Substitutions in an antibody Fv directed at a Holliday junction resolvase

The target is a bacterial Holliday junction resolvase, an enzyme that cuts four-way DNA junctions. The site considered here takes in one face of a helix, the adjoining strands and nearby loops, and it mixes aliphatic side chains with charged ones. All structures below are computed, and every gain or loss in binding is a prediction, not a measurement.

The target sequence, which may be one domain of the enzyme, is: MNKKAKGNRNEYKTMRLLESVGYECFRMAASKGAFDVIAVSPSDVLLIQVKSNRFPSSLEMETIKAFECPINARKLIHVWQDRKRLPVVKEV

The starting antibody Fv is: VH: EVQLVESGGGLVQPGGSLRLSCAASGFTFSSYRMNWVRQAPGKGLEWVGQIRTGTQPVTTHYAESVKGRFTISRDDSKNSLYLQMNSLKTEDTAVYYCARGSRRGNSLEYWGQGTTVTVSS VL: DIVMTQTPLSLSVTPGQPASISCKSSQSDLPLRVPNHINWVLQKPGQSPQRLIYEISKRASGVPDRFSGSGSGTDFTLKISRVEAEDVGVYYCMQTILEPTFGQGTKLEIK

Backbone model:
Amino acid sequence: MNKKAKGNRNEYKTMRLLESVGYECFRMAASKGAFDVIAVSPSDVLLIQVKSNRFPSSLEMETIKAFECPINARKLIHVWQDRKRLPVVKEV
Amino acid sequence: EVQLVESGGGLVQPGGSLRLSCAASGFTFSSYRMNWVRQAPGKGLEWVGQIRTGTQPVTTHYAESVKGRFTISRDDSKNSLYLQMNSLKTEDTAVYYCARGSRRGNSLEYWGQGTTVTVSS
Amino acid sequence: DIVMTQTPLSLSVTPGQPASISCKSSQSDLPLRVPNHINWVLQKPGQSPQRLIYEISKRASGVPDRFSGSGSGTDFTLKISRVEAEDVGVYYCMQTILEPTFGQGTKLEIK
Repeated sequence: MNKKAKGNRNEYKTMRLLESVGYECFRMAASKGAFDVIAVSPSDVLLIQVKSNRFPSSLEMETIKAFECPINARKLIHVWQDRKRLPVVKEV
Repeated sequence: EVQLVESGGGLVQPGGSLRLSCAASGFTFSSYRMNWVRQAPGKGLEWVGQIRTGTQPVTTHYAESVKGRFTISRDDSKNSLYLQMNSLKTEDTAVYYCARGSRRGNSLEYWGQGTTVTVSS
Repeated sequence: DIVMTQTPLSLSVTPGQPASISCKSSQSDLPLRVPNHINWVLQKPGQSPQRLIYEISKRASGVPDRFSGSGSGTDFTLKISRVEAEDVGVYYCMQTILEPTFGQGTKLEIK
């Protein structure tokens, strides 16, 4: 599986996970976006960057931290590791 | 009023096949995930599988114990959910429930009355 | 699979007294940083299961406020503040993160 296909697959894994716990999820068609997935529930919004086998770089982390959002929005990083059914999650 | 009515249960020999149906009414069937859950005699509840909605082809998910042997389908024009069970084993003996999922999440909001499947020689 | 372990497996309660059922998950919800989707389901004698609690602590429609759910991480609890005769049955916890899995059930009886 090439890197683009693997990245797309892991974004869908994130969506499937969050859908299982009550979110409605949308993929970003991002050219410069800090986030790959938006997940909406009645009580909050999740802004998620999805990674394969690594955490974001320092530059990527600064971009995520700098993104201004409403108080009910939460910033998450999902790191998918090969053969794992759940991601490693970091809240920013 | 939400109603779910299962049918098609019966006695079948090991290795046989059986098809269960669930007739739905009282809600927009095509908007909801639908599930099968079973309960062996004197035992607890075991989720069997789910069929989602909205995409083509529709997505299905199965418990490991039935994967490859059971197939879930739906006909939204008939408000019906189906479970095709092949290569049946004695451990598949159970009451089978149809359960309406939520549009969000895997919660099981409403349950049918169940239909009994007995797999015995 | 995520394993759900209930304790106790059986309760005998005097009417009007409280009851408490514990459910322990093999997977913590804390690392996921989202609400764990623990549900509680009741199966009354001779009836189909019915949803009582979803999203750990939210009561399903028509469920009396004497039922409450709580917990986080791996430990979740269903409480009944005052048990009534109509509460008899088997209570199951269920997780919804991966393939749904149920606890073994807790049978509640009246003394």

Residues are numbered sequentially along each chain, not by an antibody convention. Binder residues carry the prefix VH or VL, and unprefixed residues belong to the target. Each step alters the template, meaning the best design so far, and is judged against it.

In the starting model, VH R52 of CDR-H2 forms a salt bridge with E19, while VH G105 and VH N106 of CDR-H3 make backbone-to-backbone hydrogen bonds with E19 and S20, respectively. CDR-L3 also meets S20 and extends to R85 and L86. CDR-L1 reaches V21 on the helix and the strand residues R74, V89 and E91.

The first step, VL I97Q, scores far below the template. The original isoleucine, in CDR-L3, hydrogen bonds to S20 through its backbone, whereas the glutamine variant cannot be placed reliably on the target. Glutamine has the same backbone groups, so the likelier difficulty is a polar amide in the nonpolar neighbourhood of L17, V21 and L86.

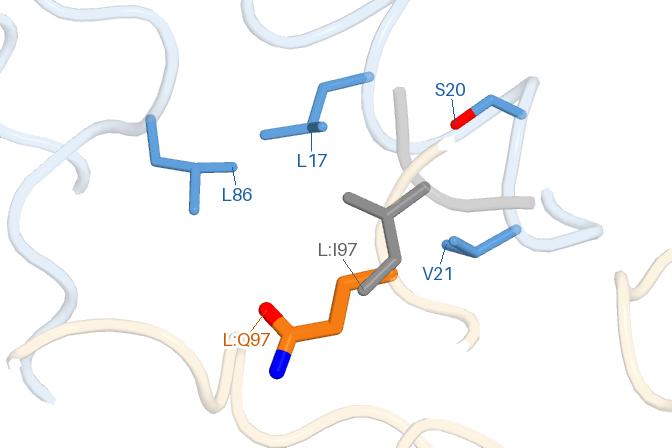
VL I97Q beside L17, S20, V21 and L86, with the old side chain in gray, the new one in orange and target residues in blue. Each close-up shows one of several predicted models, with close polar atoms joined by dashes; the description keeps to bonds found in a majority of the models.

With VL L98W, the modelled interface is about as good as before. In this CDR-L3 position leucine rests against L86, while tryptophan spreads across K13, R16, L17, W80 and R85 and hydrogen bonds to S20 and the backbone of R85. A close approach between the positive charges of VH R52 and R16 also disappears. These apparent gains bring no net advantage, and leucine is retained.

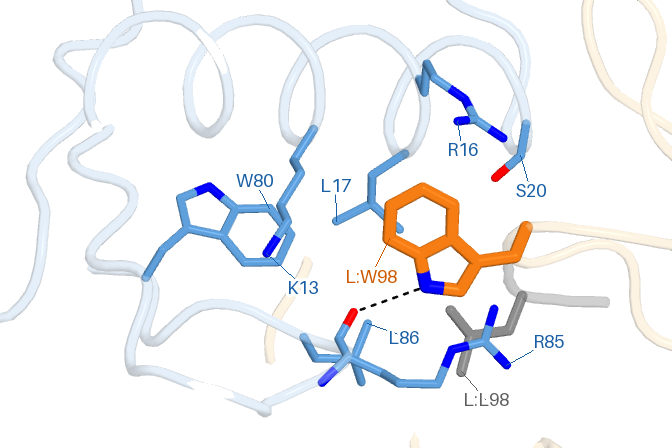
VL L98W among K13, R16, L17, W80, R85 and L86.

VH R104L, in CDR-H3, scores level with the template and is not adopted. Arginine lies along G22, Y23 and P42, but leucine reaches only G22, and elsewhere VL R33 loses its packing against E91. The lost contacts therefore seem to contribute little.

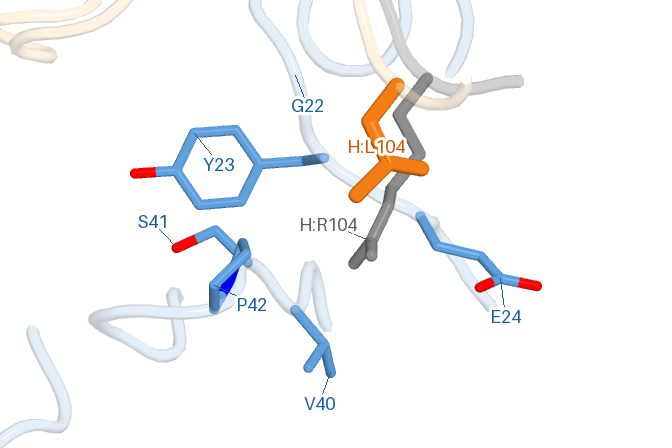
VH R104L with G22, Y23, E24 and P42.

On substituting VL L98D, the modelled interface deteriorates. Leucine's contact with L86 gives way to an uncertain binding arrangement. Although R16 and R85 are nearby, their attraction for a carboxylate apparently does not repay the loss of a hydrophobic side chain.

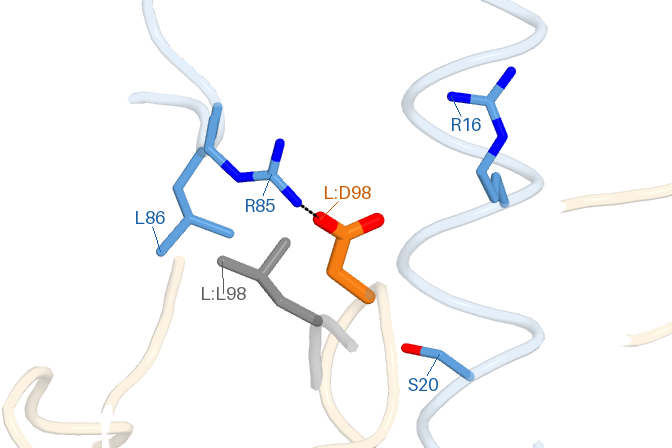
VL L98D near R16, S20, R85 and L86.

VL L98Y scores far below the template. Leucine is again removed from L86, and no dependable complex is predicted. Bulk alone cannot be the cause, since the larger tryptophan is tolerated. The position may disfavor the polar oxygen atoms at the tips of tyrosine and aspartate, though the contacts do not explain why tyrosine costs so much.

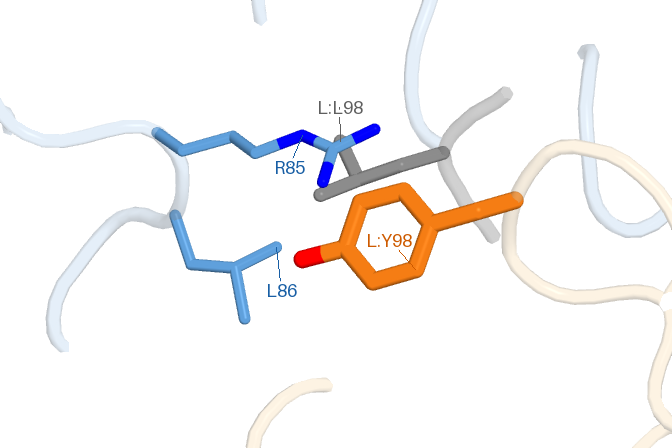
VL L98Y next to R85 and L86.

The step VL I97L leaves the ranking essentially unchanged. Leucine preserves the backbone hydrogen bond to S20 and adds contact with L17. An aliphatic side chain of the same size thus appears to serve equally well, and the template keeps its isoleucine.

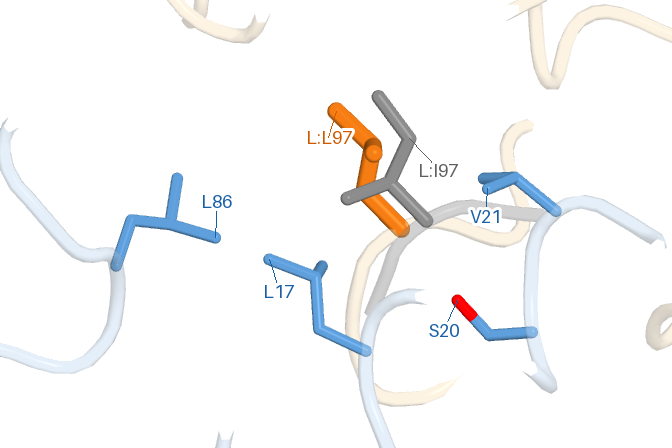
VL I97L with L17, S20, V21 and L86.

The combination VL P31F + VL L32V + VL E99Q scores below the template. Beforehand, the two CDR-L1 residues only graze the target, VL P31 at V89 and VL L32 at P87 and V89, while VL E99 of CDR-L3 forms a salt bridge with R85. The variant has no well-defined placement. Removing the charge that pairs with R85 is a plausible cost, but it cannot be separated from the changes in CDR-L1.

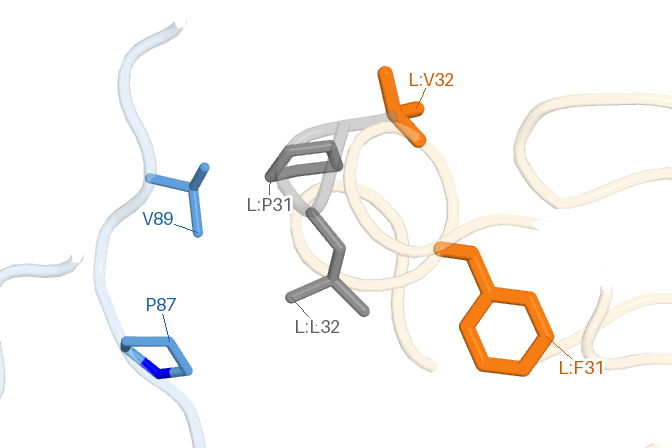
VL P31F + VL L32V near P87 and V89, with the variant superimposed on the template's pose.

With VL I97G, the modelled interface deteriorates sharply. The prediction is too uncertain to say whether the backbone bond to S20 survives. Glycine removes the side chain and frees the backbone, so CDR-L3 may lose both nonpolar bulk and the shape that presents it to the helix.

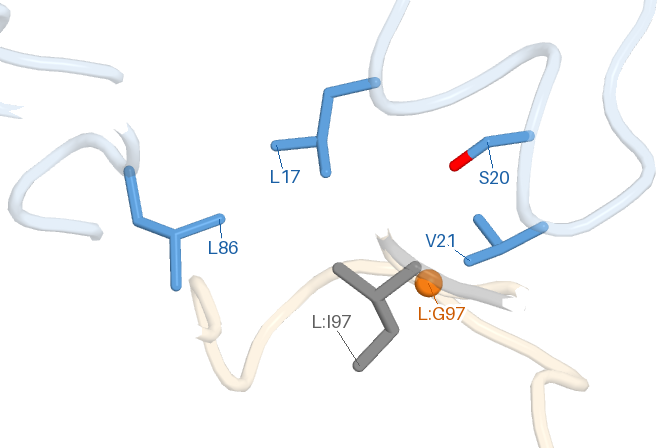
VL I97G superimposed on the template's pose, with L17, S20, V21 and L86.

VH G105R scores below the template. Glycine bonds backbone to backbone with E19, and the arginine variant yields no trustworthy arrangement. Arginine might in principle pair with that glutamate, but such a close approach of the main chains probably leaves little room for a long side chain.

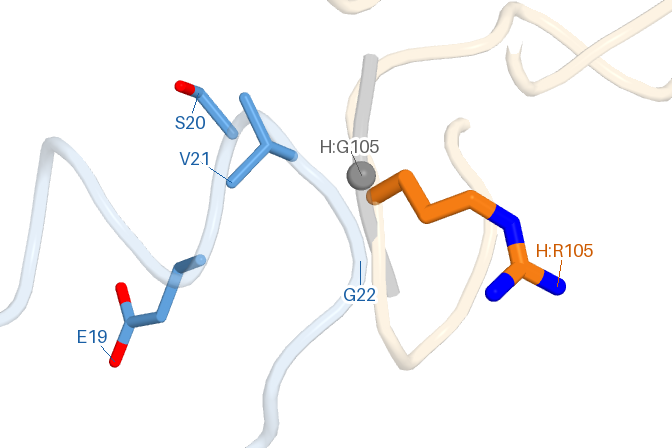
VH G105R beside E19, S20, V21 and G22.

The modelled interface deteriorates under VL R33Y. This CDR-L1 arginine lies against V89 and E91 and hydrogen bonds to R74 through its backbone, whereas the contacts of tyrosine cannot be assigned with confidence. A flexible, positive side chain presumably suits the surroundings of E91 better than a rigid, neutral ring. The starting design remains the template.

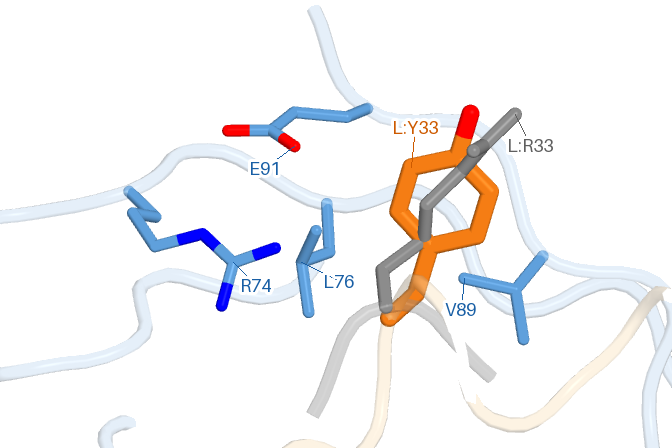
VL R33Y with R74, L76, V89 and E91.

With VL E99D, the modelled interface improves. Glutamate pairs with R85 alone, but aspartate forms salt bridges with both R16 and R85, although VL R33 loses its packing against E91. Shortening the side chain by one methylene group appears to put the same charge where both target arginines can share it. This variant becomes the template.

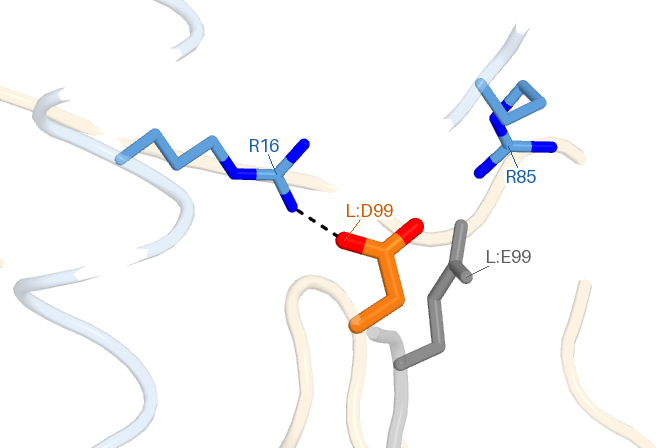
VL E99D with R16 and R85.

VL R33K scores below this new template. Arginine here contacts V89 and forms a salt bridge with E91. Lysine keeps the V89 contact and shows a backbone hydrogen bond to R74, but lacks the bridge, and VL D99 also loses its pairing with R85. The loss of these ion pairs may explain why a substitution that conserves charge still carries a cost.

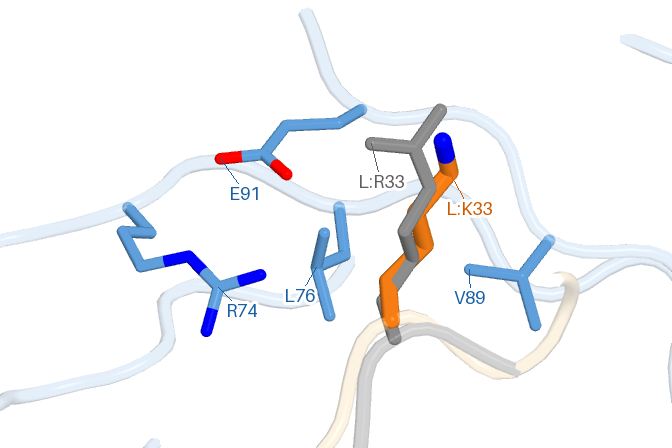
VL R33K beside R74, L76, V89 and E91.

VL P31D scores above the template and is carried forward. Aspartate, like proline before it, only brushes V89, so direct contacts do not account for the gain. A change in the flexibility or charge of CDR-L1 is a possible cause.

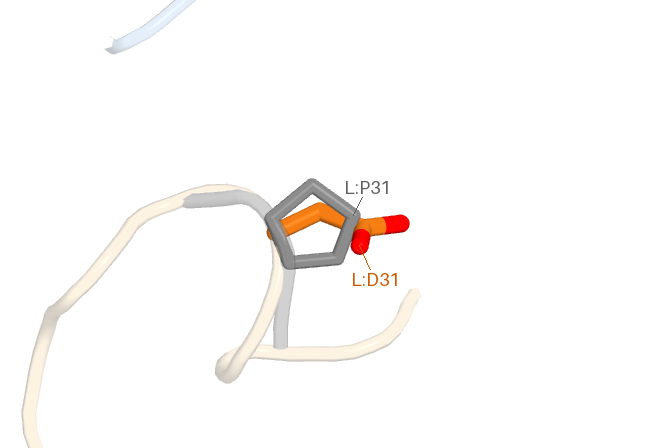
VL P31D, with no target residue near enough to be drawn.

After VL I97V, the modelled interface deteriorates greatly. In the current template isoleucine makes only glancing contact with L17, S20, V21 and L86, while valine rests on V21 and bonds to S20 through its backbone. Those contacts do not explain the decline. Taken with the glutamine, glycine and leucine variants, the result suggests a need for an aliphatic side chain larger than valine, perhaps to support the loop itself.

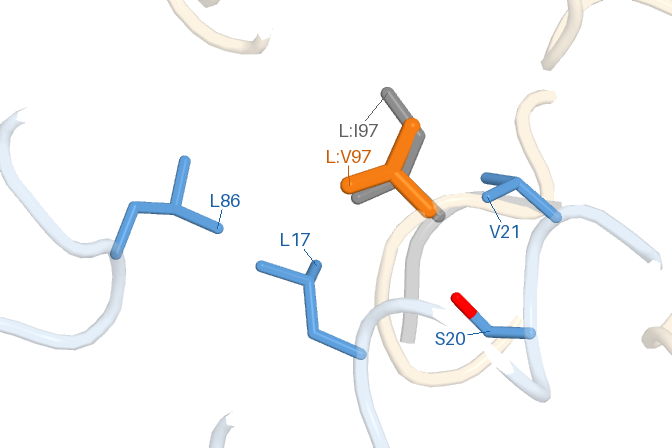
VL I97V among L17, S20, V21 and L86.

The step VH S102P + VL R33K + VL T96V scores far above the template and replaces it. At VL position 33, lysine keeps the backbone bond to R74 and the contact with V89, and exchanges arginine's salt bridge with E91 for packing against E91 and L76. In CDR-L3, VL T96 only skims S20, and valine lightly touches both S20 and V21. Neither serine nor proline at VH position 102 has a persistent target contact, although proline may stiffen CDR-H3.

Elsewhere, VL V34 gains contact with L18, while VH R33 loses a hydrogen bond to the backbone of E19, VL L32 its packing with L86, and VL P35 its packing with Y23. The pattern suggests that the loops settle differently on the site. No single substitution can take the credit, particularly as VL R33K alone scores below an earlier template.

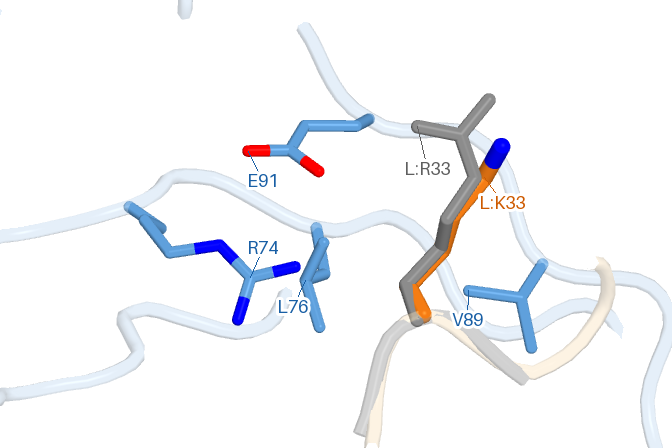
VL R33K, one substitution of the combined step, with R74, L76, V89 and E91.

With VH R104K + VL V34T + VL P35L, the modelled interface deteriorates severely. Lysine in CDR-H3 preserves arginine's contact with G22 and its salt bridge with E24. In CDR-L1, valine's contacts with L18 and V21 give way to a threonine contact with Y23, and leucine presses against L17 and V21 where proline had only grazed V21. VL K33 also loses its hold on R74, L76 and V89. Displacement of CDR-L1 from this largely hydrophobic surface is a reasonable explanation, but the substitution responsible is not isolated.

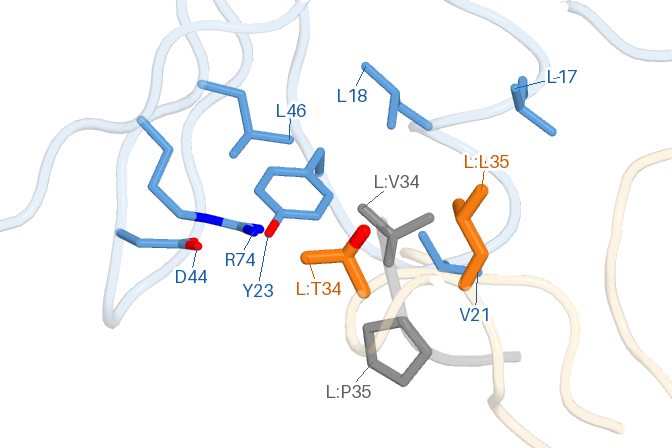
VL V34T + VL P35L with L17, L18, V21, Y23 and R74.

VH R52G scores about the same as the template, which is kept. Arginine's salt bridge with E19 disappears, and glycine makes no lasting contact in its place. This ion pair may gain little over the interactions that both charges can make with water.

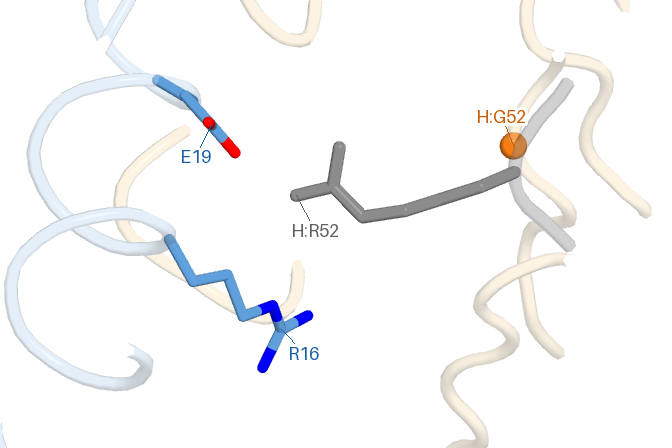
VH R52G near R16 and E19.

The best design overall carries VH S102P + VL P31D + VL R33K + VL T96V + VL E99D. It scores far above the starting Fv, and its interface is predicted with confidence.

Its sequence is: VH: EVQLVESGGGLVQPGGSLRLSCAASGFTFSSYRMNWVRQAPGKGLEWVGQIRTGTQPVTTHYAESVKGRFTISRDDSKNSLYLQMNSLKTEDTAVYYCARGPRRGNSLEYWGQGTTVTVSS VL: DIVMTQTPLSLSVTPGQPASISCKSSQSDLDLKVPNHINWVLQKPGQSPQRLIYEISKRASGVPDRFSGSGSGTDFTLKISRVEAEDVGVYYCMQVILDPTFGQGTKLEIK

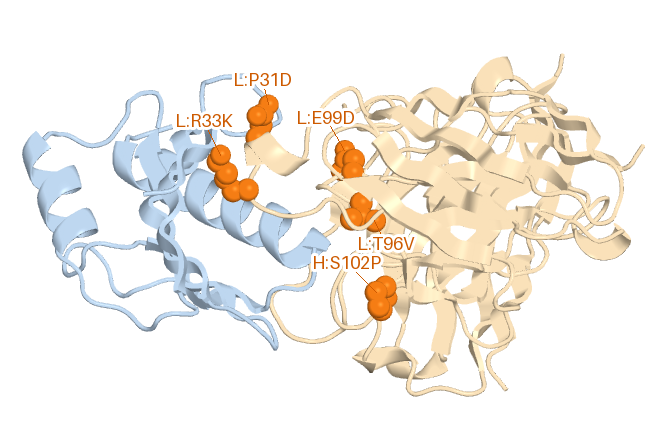
The whole final complex, with the target in pale blue, the binder in pale orange and side chains that differ from the start as orange spheres.

The predictions favor a binder that grips the target helix through its backbone and covers the adjacent nonpolar surface. In the final model VH G105 bonds to E19, VH N106 to S20 and VL L98 to R16 and S20. VL L98 also lies against R16 and L17, VL V34 covers L18 and V21, and VL H37 contacts V21. Glycine is preferred to arginine at VH position 105, while VL position 97 favors isoleucine or leucine and VL position 98 leucine or tryptophan.

Around this core, the models favor aspartate at VL position 99, paired with R16 and R85, and a long, positive side chain at VL position 33, across V89 and E91. Lysine is favored there only in company with VH S102P + VL T96V. Aspartate at VL position 31 helps without an evident contact, whereas the arginines at VH positions 52 and 104 can give way to glycine and leucine, respectively, at little predicted cost. The changes to avoid are a smaller or polar residue at VL position 97, aspartate or tyrosine at VL position 98, tyrosine at VL position 33, and combinations that draw CDR-L1 away from L18 and the neighbouring strands.